The binder covers an acidic surface made up of parts of two strands, a loop and the start of a helix. This surface belongs to a DUF1659 domain-containing protein from Eubacteriales, and the binder is an antibody Fv. All structures and binding outcomes here are computed, not measured.

Target sequence: MVLESREFPSALQLVYDMGTDGDGKKITRRRSYSNVKPDAVDQDLYDVAITLIGLQTNVANQILVNEKTELVNV

Starting design: VH: EVQLVESGGGLVQPGGSLRLSCAASGFTFSYYSSVWVRQAPGKGLEWVAFISSDGSSTYYADTMKGRFTISRDNSKNTLYLQMNSLRAEDTAVYYCTRGLGGRRFGAVWGQGTLVTVSS VL: DIQMTQSPSSLSASVGDRVTITCSASSSIFRIYWYQQKPGKSPKPWIYRTSNLDSGVPSRFSGSGSGTDFTLTISSLQPEDFATYYCQHDYTKTPTFGQGTKVEIK

A model of the two together, with the target as the first chain:
Amino acid sequence: MVLESREFPSALQLVYDMGTDGDGKKITRRRSYSNVKPDAVDQDLYDVAITLIGLQTNVANQILVNEKTELVNV
Amino acid sequence: EVQLVESGGGLVQPGGSLRLSCAASGFTFSYYSSVWVRQAPGKGLEWVAFISSDGSSTYYADTMKGRFTISRDNSKNTLYLQMNSLRAEDTAVYYCTRGLGGRRFGAVWGQGTLVTVSS
Amino acid sequence: DIQMTQSPSSLSASVGDRVTITCSASSSIFRIYWYQQKPGKSPKPWIYRTSNLDSGVPSRFSGSGSGTDFTLTISSLQPEDFATYYCQHDYTKTPTFGQGTKVEIK
């Protein structure tokens, strides 16, 4: 049995503060950008995230990178 | 067993060219990115170049720009480094590396091949 | 580029000593990797993502840090631990190494 791990495309996710609803509960909105190359480095991802955040009016609370790895028995 | 084996090193004159190969075995080469790292005699490790698993992305250290080309042939399970316009300071052992467990490189190392650039 | 500076460049210590090696980045990064290299051998992966021991690494090794300052610690130095240790970042497209720290047994 030979187990290998294979990197899959990542997702860049921006979590925006959307204010509060009518009951005062905090609203957040997640924007996800899929098919990010697995070799994308943190500096480039951060620069892209900051650019995207700056092109819209809501405040971003988090910048997340969701990495995916496939476990394969070959 | 997982192995990376470098070859193609040797003695070359300044201004010359050399092509290094890294033969991969014991794993599915096309699943992984690869990196060349070098080490001059008595010195530290120096990152040289990166190539993604499908070859679509390549990155180089500034000191190698325009002189070195990383490439791969996934059908032959082989990584390459074409080195042109060689200089004395390129004298080093060249290592091929691979990622493992969610990291892109540095988890598996070959034994290295020596390149000597001397008149 | 991010410059990785290791301290000390070399050290001598006795079996049983606690040894600490530092790695400082020229600007803030998220994580580093450590490698062990013995004379005449290829480097071995040692610690990944700052604090996770690679397979087969003895529990006397540990890694920690954040921002610009990271450490590798050996709680009780053993004869087989003499080697050169390198740190490396993966924050940019140029994932540079520190210059190395040589650990020698007295």

Residues are numbered sequentially along each chain, without an antibody numbering scheme. On the target, the strands supply E4 to E7 and E67, the loop runs from K37 to V41, and the helix carries D42, Q43, D44 and Y46.

## Design 1: heavy-chain R103H

Heavy-chain R103, in CDR-H3, only grazes target E7. In the R103H variant, predicted recognition of the target is about equal to that of the starting design, which stays in place. The histidine makes no lasting contact, while neighboring heavy-chain R104 gains a salt bridge to target E67. The arginine at 103 probably contributes little.

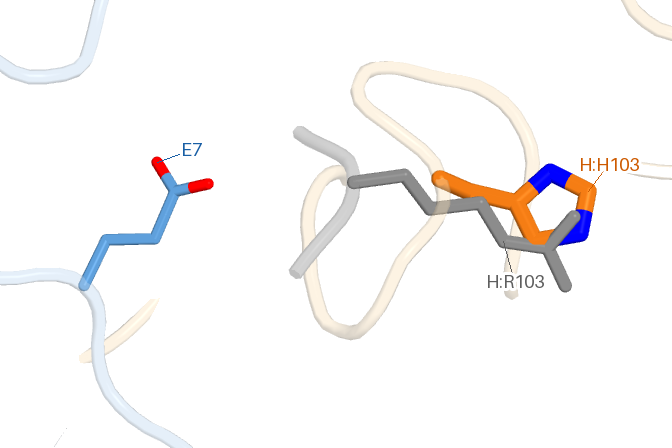
Heavy-chain R103H beside target E7, with the old side chain gray, the new one orange and the target blue. Throughout, dashed lines are the polar contacts of just the one model drawn; the text counts only contacts that most of the models share.

## Design 2: heavy-chain Y31R, Y59V, G102E and light-chain F30V

Heavy-chain Y31 rests on target E4, R6 and V72, heavy-chain Y59 hydrogen-bonds to target D39, and heavy-chain G102 brushes target E7. Light-chain F30 lies against target D42. The variant is predicted to bind less favorably than the starting design. No reliable pose emerges. Losing three aromatic rings could hurt, as could adding a glutamate near an acid, but the effects cannot be separated.

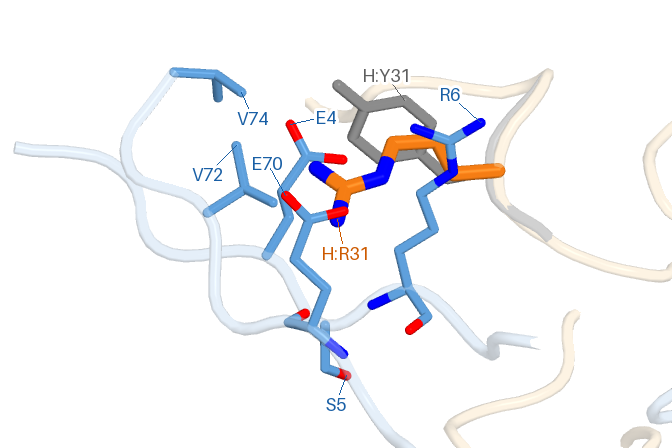
Heavy-chain Y31R, laid onto the earlier design's pose, with target E4, S5, R6, E70, V72 and V74.

## Design 3: heavy-chain F27L

Heavy-chain F27, in CDR-H1, makes only glancing contact with target E4. Leucine here is predicted to reduce affinity. The model cannot place the variant with confidence, and so faint an original contact does not explain why.

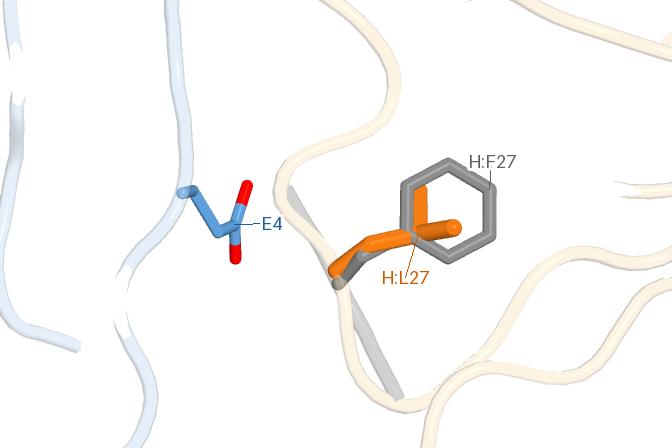
Heavy-chain F27L near target E4.

## Design 4: light-chain R31L

Light-chain R31, in CDR-L1, forms a salt bridge with target D42. In the R31L variant, predicted recognition is poorer than in the starting design. Its pose is uncertain, but leucine cannot pair with a carboxylate, so the lost charge is a likely cause.

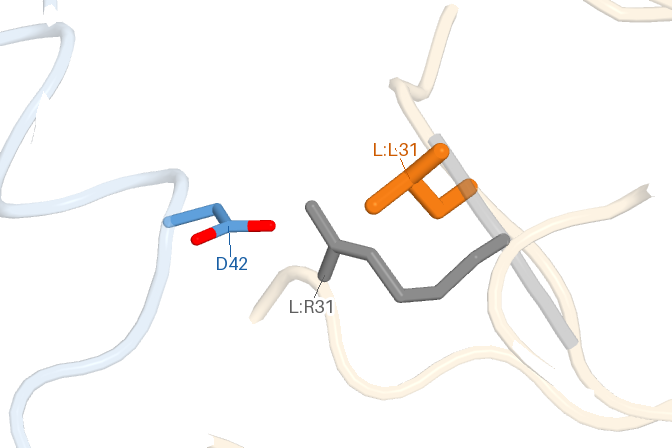
Light-chain R31L beside target D42.

## Design 5: light-chain Y91F

Light-chain Y91, in CDR-L3, packs against target D42 and Q43 and makes backbone-to-backbone hydrogen bonds with both. The Y91F variant is predicted to bind more favorably than the starting design, and it becomes the best design so far. Phenylalanine keeps all these contacts. The hydroxyl appears dispensable, though the contacts do not show why removing it helps.

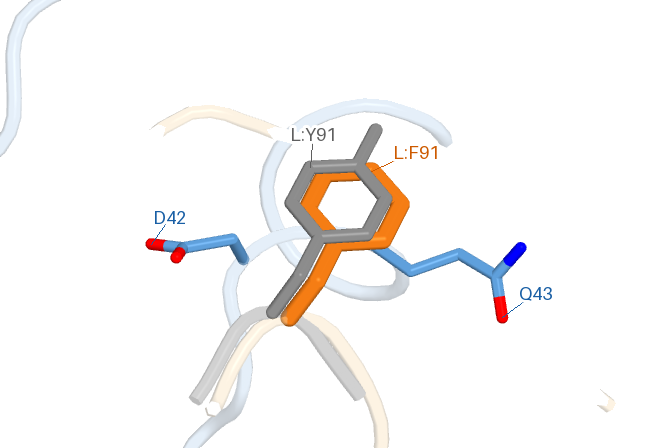
Light-chain Y91F with target D42 and Q43.

## Design 6: heavy-chain F27Y

This substitution adds a hydroxyl to heavy-chain F27, which skims target E4. It is predicted to be roughly neutral for affinity and is not kept. Tyrosine skims E4 in the same way, and heavy-chain Y32 gains packing against that residue. The hydroxyl seems to find no useful partner.

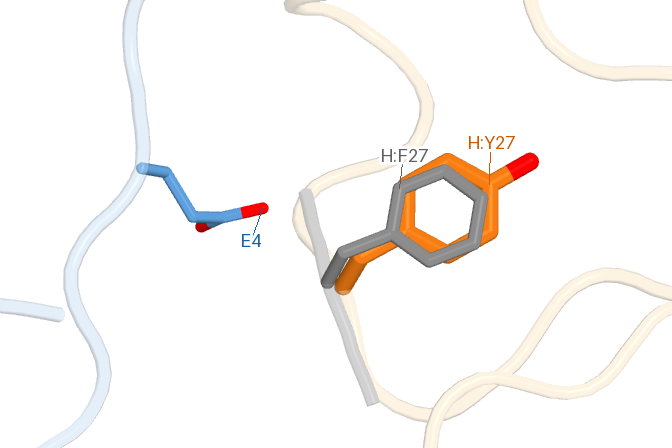
Heavy-chain F27Y near target E4.

## Design 7: heavy-chain F50L

Heavy-chain F50, in CDR-H2, leans on D39 in the target's loop. In the F50L variant, predicted recognition is poorer than in the best design so far. Leucine has no stable contact with the target, probably because it lacks the reach and broad face of the ring.

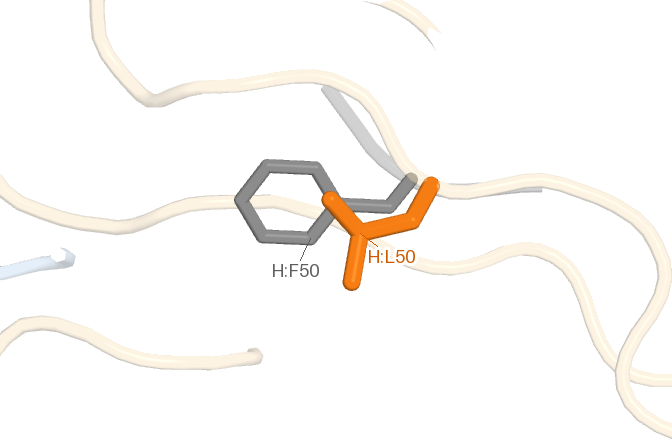
Heavy-chain F50L, with the old binder laid onto the new pose and no target residue close enough to draw.

## Design 8: light-chain R31K

Lysine replaces the light-chain arginine that pairs with target D42. From the modelled complex, this variant is expected to bind more favorably than the best design so far, and R31K is carried forward alongside Y91F. The salt bridge survives, light-chain F30 gains packing on target Y46, and heavy-chain R104 now registers packing on target D39. Unlike leucine, lysine preserves the charge, and its smaller tip may let the neighboring ring settle against the helix.

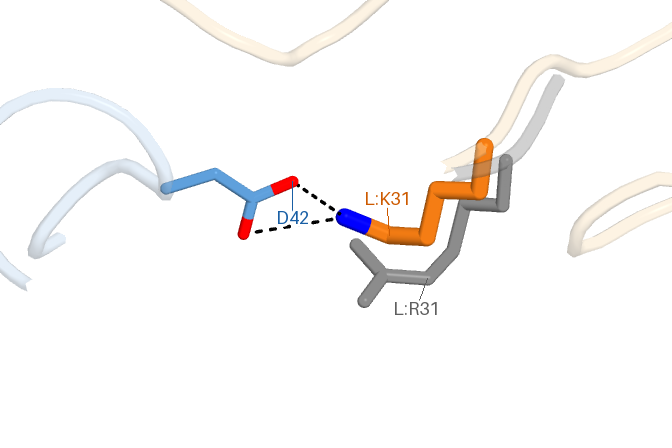
Light-chain R31K beside target D42.

## Design 9: heavy-chain F27L, S33R, S57P and R104K

Heavy-chain F27 and S33 lightly touch target E4 and E7, respectively. Heavy-chain S57 hydrogen-bonds to target D39, and heavy-chain R104 packs against it. Together, the substitutions are predicted to leave affinity about unchanged, and none is kept.

Heavy-chain R33 forms salt bridges with target E7 and D39 and a hydrogen bond to the backbone of target P38. Heavy-chain K104 bonds to the backbone of target A40, and heavy-chain L27 still grazes E4. However, heavy-chain P57 makes no lasting contact, and heavy-chain Y31 loses its packing on target E4 and V72. Gains and losses may cancel.

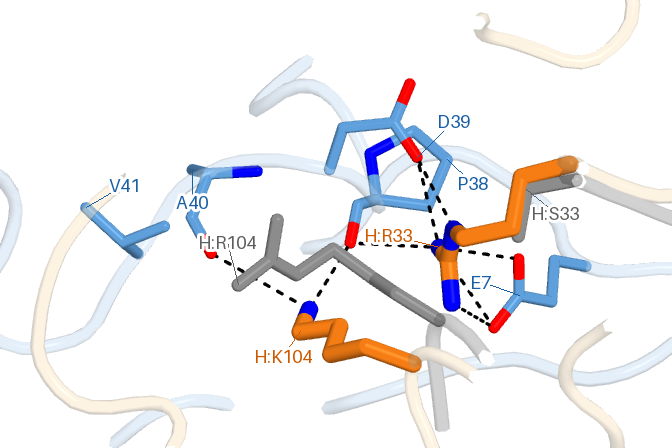
Heavy-chain R104K and S33R with target E7, P38, D39, A40 and V41.

## Design 10: heavy-chain G106A

Heavy-chain G106, in CDR-H3, has no persistent contact with the target. In the G106A variant, predicted recognition roughly matches that of the best design so far, which is retained. Alanine also stays clear of the target, and heavy-chain R104 loses its packing on target D39. The extra methyl group seems tolerated without being useful.

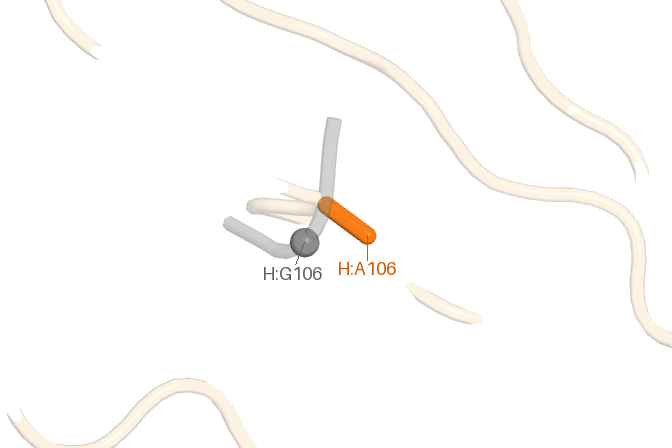
Heavy-chain G106A, with no target residue close enough to draw.

## Design 11: heavy-chain T28K, Y32H and light-chain K31N, D90M

Heavy-chain T28 and Y32 both hydrogen-bond to target E4, and Y32 also bonds to the backbone of target S5. Light-chain K31 pairs with target D42, while light-chain D90 puts a like charge near it. The variant is predicted to bind less favorably than the best design so far.

Heavy-chain K28 and light-chain N31 hold no steady contacts. Heavy-chain H32 only brushes target S5, and light-chain M90 brushes target V41 and D42. Any relief from removing the like charge is probably outweighed by the lost hydrogen bonds and salt bridge.

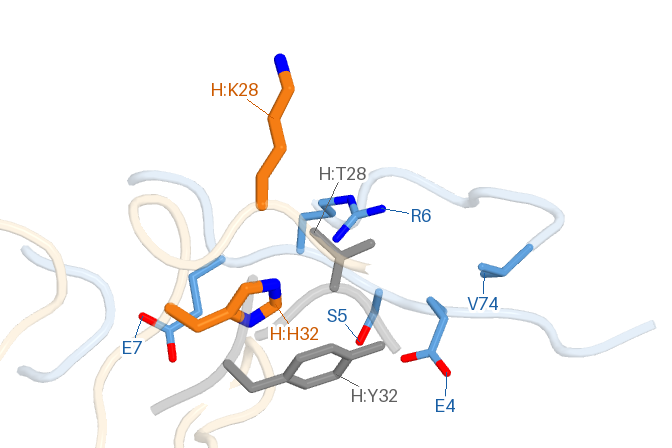
Heavy-chain Y32H and T28K with target E4, S5, R6, E7 and V74.

## Design 12: heavy-chain F27Y, S33N, S53T and light-chain R49G

Heavy-chain F27 and S33 graze target E4 and E7, and heavy-chain S53 has no regular partner. Light-chain R49, in CDR-L2, forms a salt bridge with target E67. The combination is predicted to reduce affinity.

Glycine gives up that bridge, and heavy-chain Y31 stops packing on target E4. Heavy-chain Y27, N33 and T53 offer faint contacts at most. The missing bridge is a plausible cause, though R49G is not tested alone.

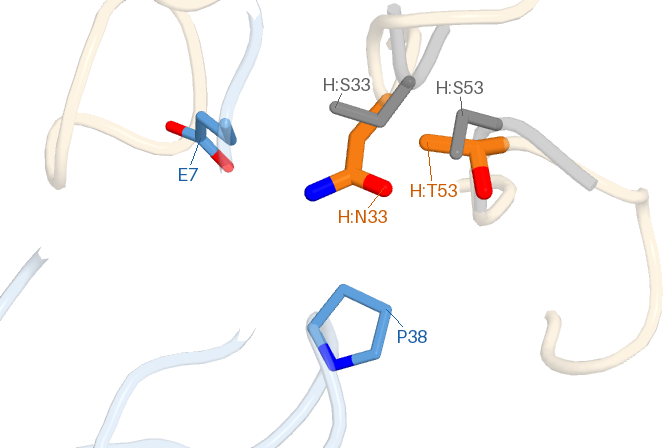
Heavy-chain S33N and S53T with target E7 and P38.

## Design 13: heavy-chain F27G, Y32K, S53V and L100N

Heavy-chain Y32 hydrogen-bonds to target E4 and the backbone of S5. Heavy-chain F27 and L100 skim target E4 and S5, respectively, and heavy-chain S53 has no steady contact. In this variant, predicted recognition improves over the best design so far, and all four substitutions are carried forward.

Heavy-chain K32 hydrogen-bonds to target S5, packs on target E7 and forms a salt bridge with it. Heavy-chain V53 packs on target E7, P38 and D39, and its backbone bonds to D39. The backbones of heavy-chain Y31 and G101 also gain hydrogen bonds to E7, and heavy-chain R104 reaches target V41. Heavy-chain G27 and N100 make little or no contact, and several contacts with target E4 and V72 disappear.

The grip shifts along the strand toward E7. Surrounding that acid with a positive charge and hydrogen bonds plausibly explains the gain, but no single substitution can be credited.

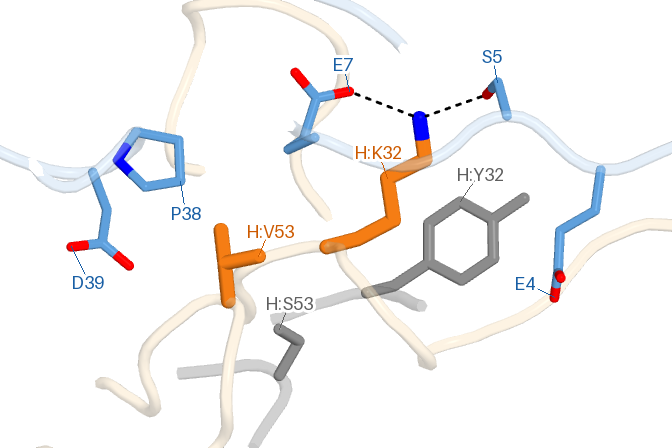
Heavy-chain Y32K and S53V with target E4, S5, E7, P38 and D39.

## Design 14: heavy-chain T28R, G102P and light-chain F30S, D90P

Heavy-chain T28 now packs on target E4, and heavy-chain G102 brushes target E7 and E67. Light-chain F30 rests on target D42 and Y46, while light-chain D90 grazes target V41 and D42. The variant is predicted to bind far less favorably than the best design so far. It yields no dependable pose. Two prolines may distort the CDR3 loops, and serine cannot replace a ring's packing, but the blame cannot be divided.

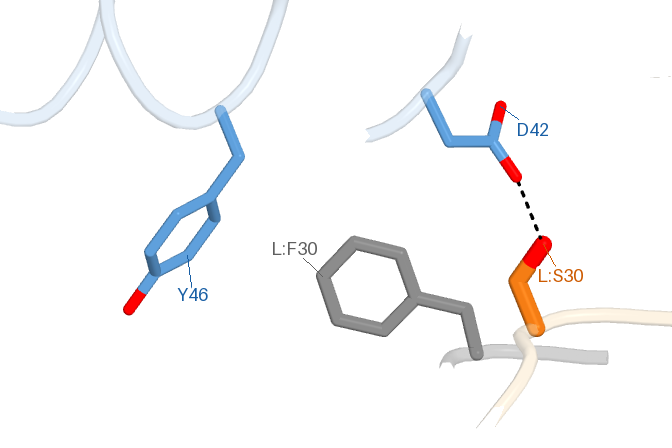
Light-chain F30S with target D42 and Y46.

## Design 15: heavy-chain S52D

Heavy-chain S52, in CDR-H2, sits at the edge of contact with target D39. Aspartate here is predicted to reduce affinity. It forms a salt bridge with target K37, which also gains a hydrogen bond from heavy-chain S57. But the new carboxylate lies close to D39, and that repulsion likely costs more than the new bonds return.

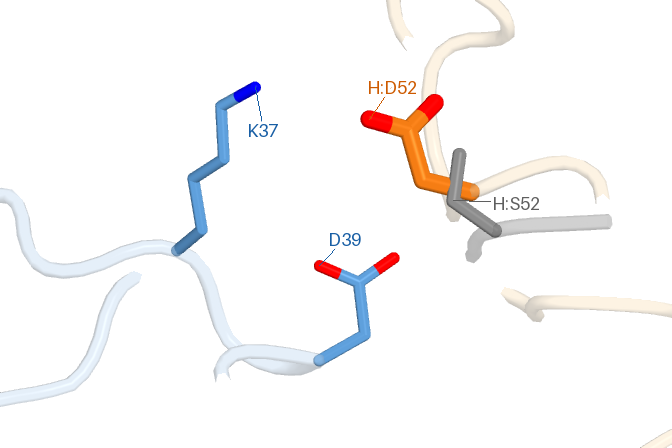
Heavy-chain S52D with target K37 and D39.

## Design 16: heavy-chain Y31I, V53A and light-chain F30M, F91M

Heavy-chain Y31 packs on target R6 and shares a backbone bond with target E7, while heavy-chain V53 touches target E7, P38 and D39. Light-chain F30 rests on target D42 and Y46, and light-chain F91 holds target D42 and Q43. In this variant, predicted recognition is far poorer than in the best design so far.

Heavy-chain I31 loses steady contact, and heavy-chain A53 only grazes E7. Heavy-chain K32 loses its bonds to target S5 and E7, as does heavy-chain G101 to E7. Light-chain M30 no longer reaches Y46, and light-chain M91 drops the backbone bond to D42. A new hydrogen bond from heavy-chain S30 to target E4 does not make up for this. The replaced side chains probably help hold the polar network in position.

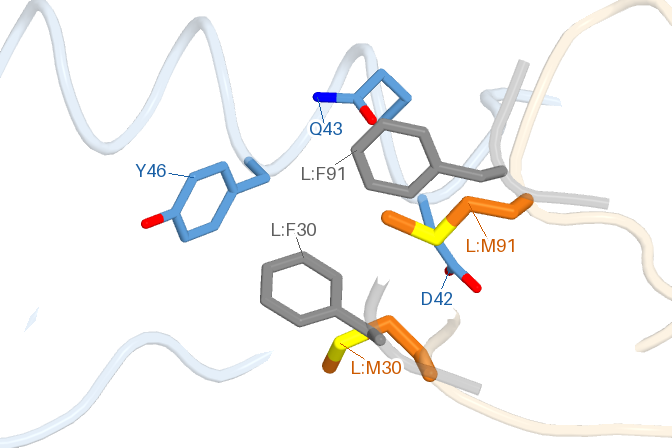
Light-chain F91M and F30M with target D42, Q43 and Y46.

## What this target wants

The best overall is design 13, which carries heavy-chain F27G, Y32K, S53V and L100N with light-chain R31K and Y91F. It is predicted to bind far better than the starting design, with moderate confidence in the modelled interface.

Final design: VH: EVQLVESGGGLVQPGGSLRLSCAASGGTFSYKSSVWVRQAPGKGLEWVAFISVDGSSTYYADTMKGRFTISRDNSKNTLYLQMNSLRAEDTAVYYCTRGNGGRRFGAVWGQGTLVTVSS VL: DIQMTQSPSSLSASVGDRVTITCSASSSIFKIYWYQQKPGKSPKPWIYRTSNLDSGVPSRFSGSGSGTDFTLTISSLQPEDFATYYCQHDFTKTPTFGQGTKVEIK

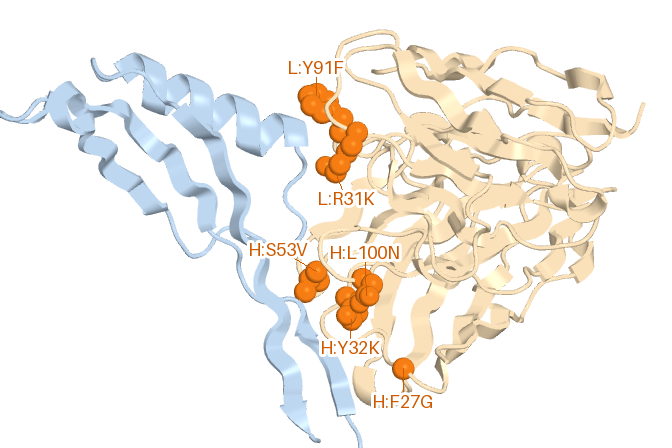
The final complex, with the target pale blue, the binder pale orange and side chains that differ from the start as orange spheres.

The predictions favor positive charges facing the target's acids: heavy-chain K32 at E7, and light-chain K31 at D42, R49 at E67 and K93 at D44. Only light-chain 31 is tested alone, and there lysine is preferred to arginine, and arginine to leucine.

They also favor close packing around those pairs. Heavy-chain F50 and V53 cover the target's loop near D39, heavy-chain Y31 lies on target R6, and light-chain F30 and F91 cover the start of the target's helix. Backbone hydrogen bonds to target E7, D39, D42 and Q43 complete the fit.

The changes to avoid, according to these predictions, are removing the charge opposite target D42, replacing contacting aromatic rings with non-aromatic side chains at the packing positions above, and placing an acid near target D39, even when it gains a salt bridge.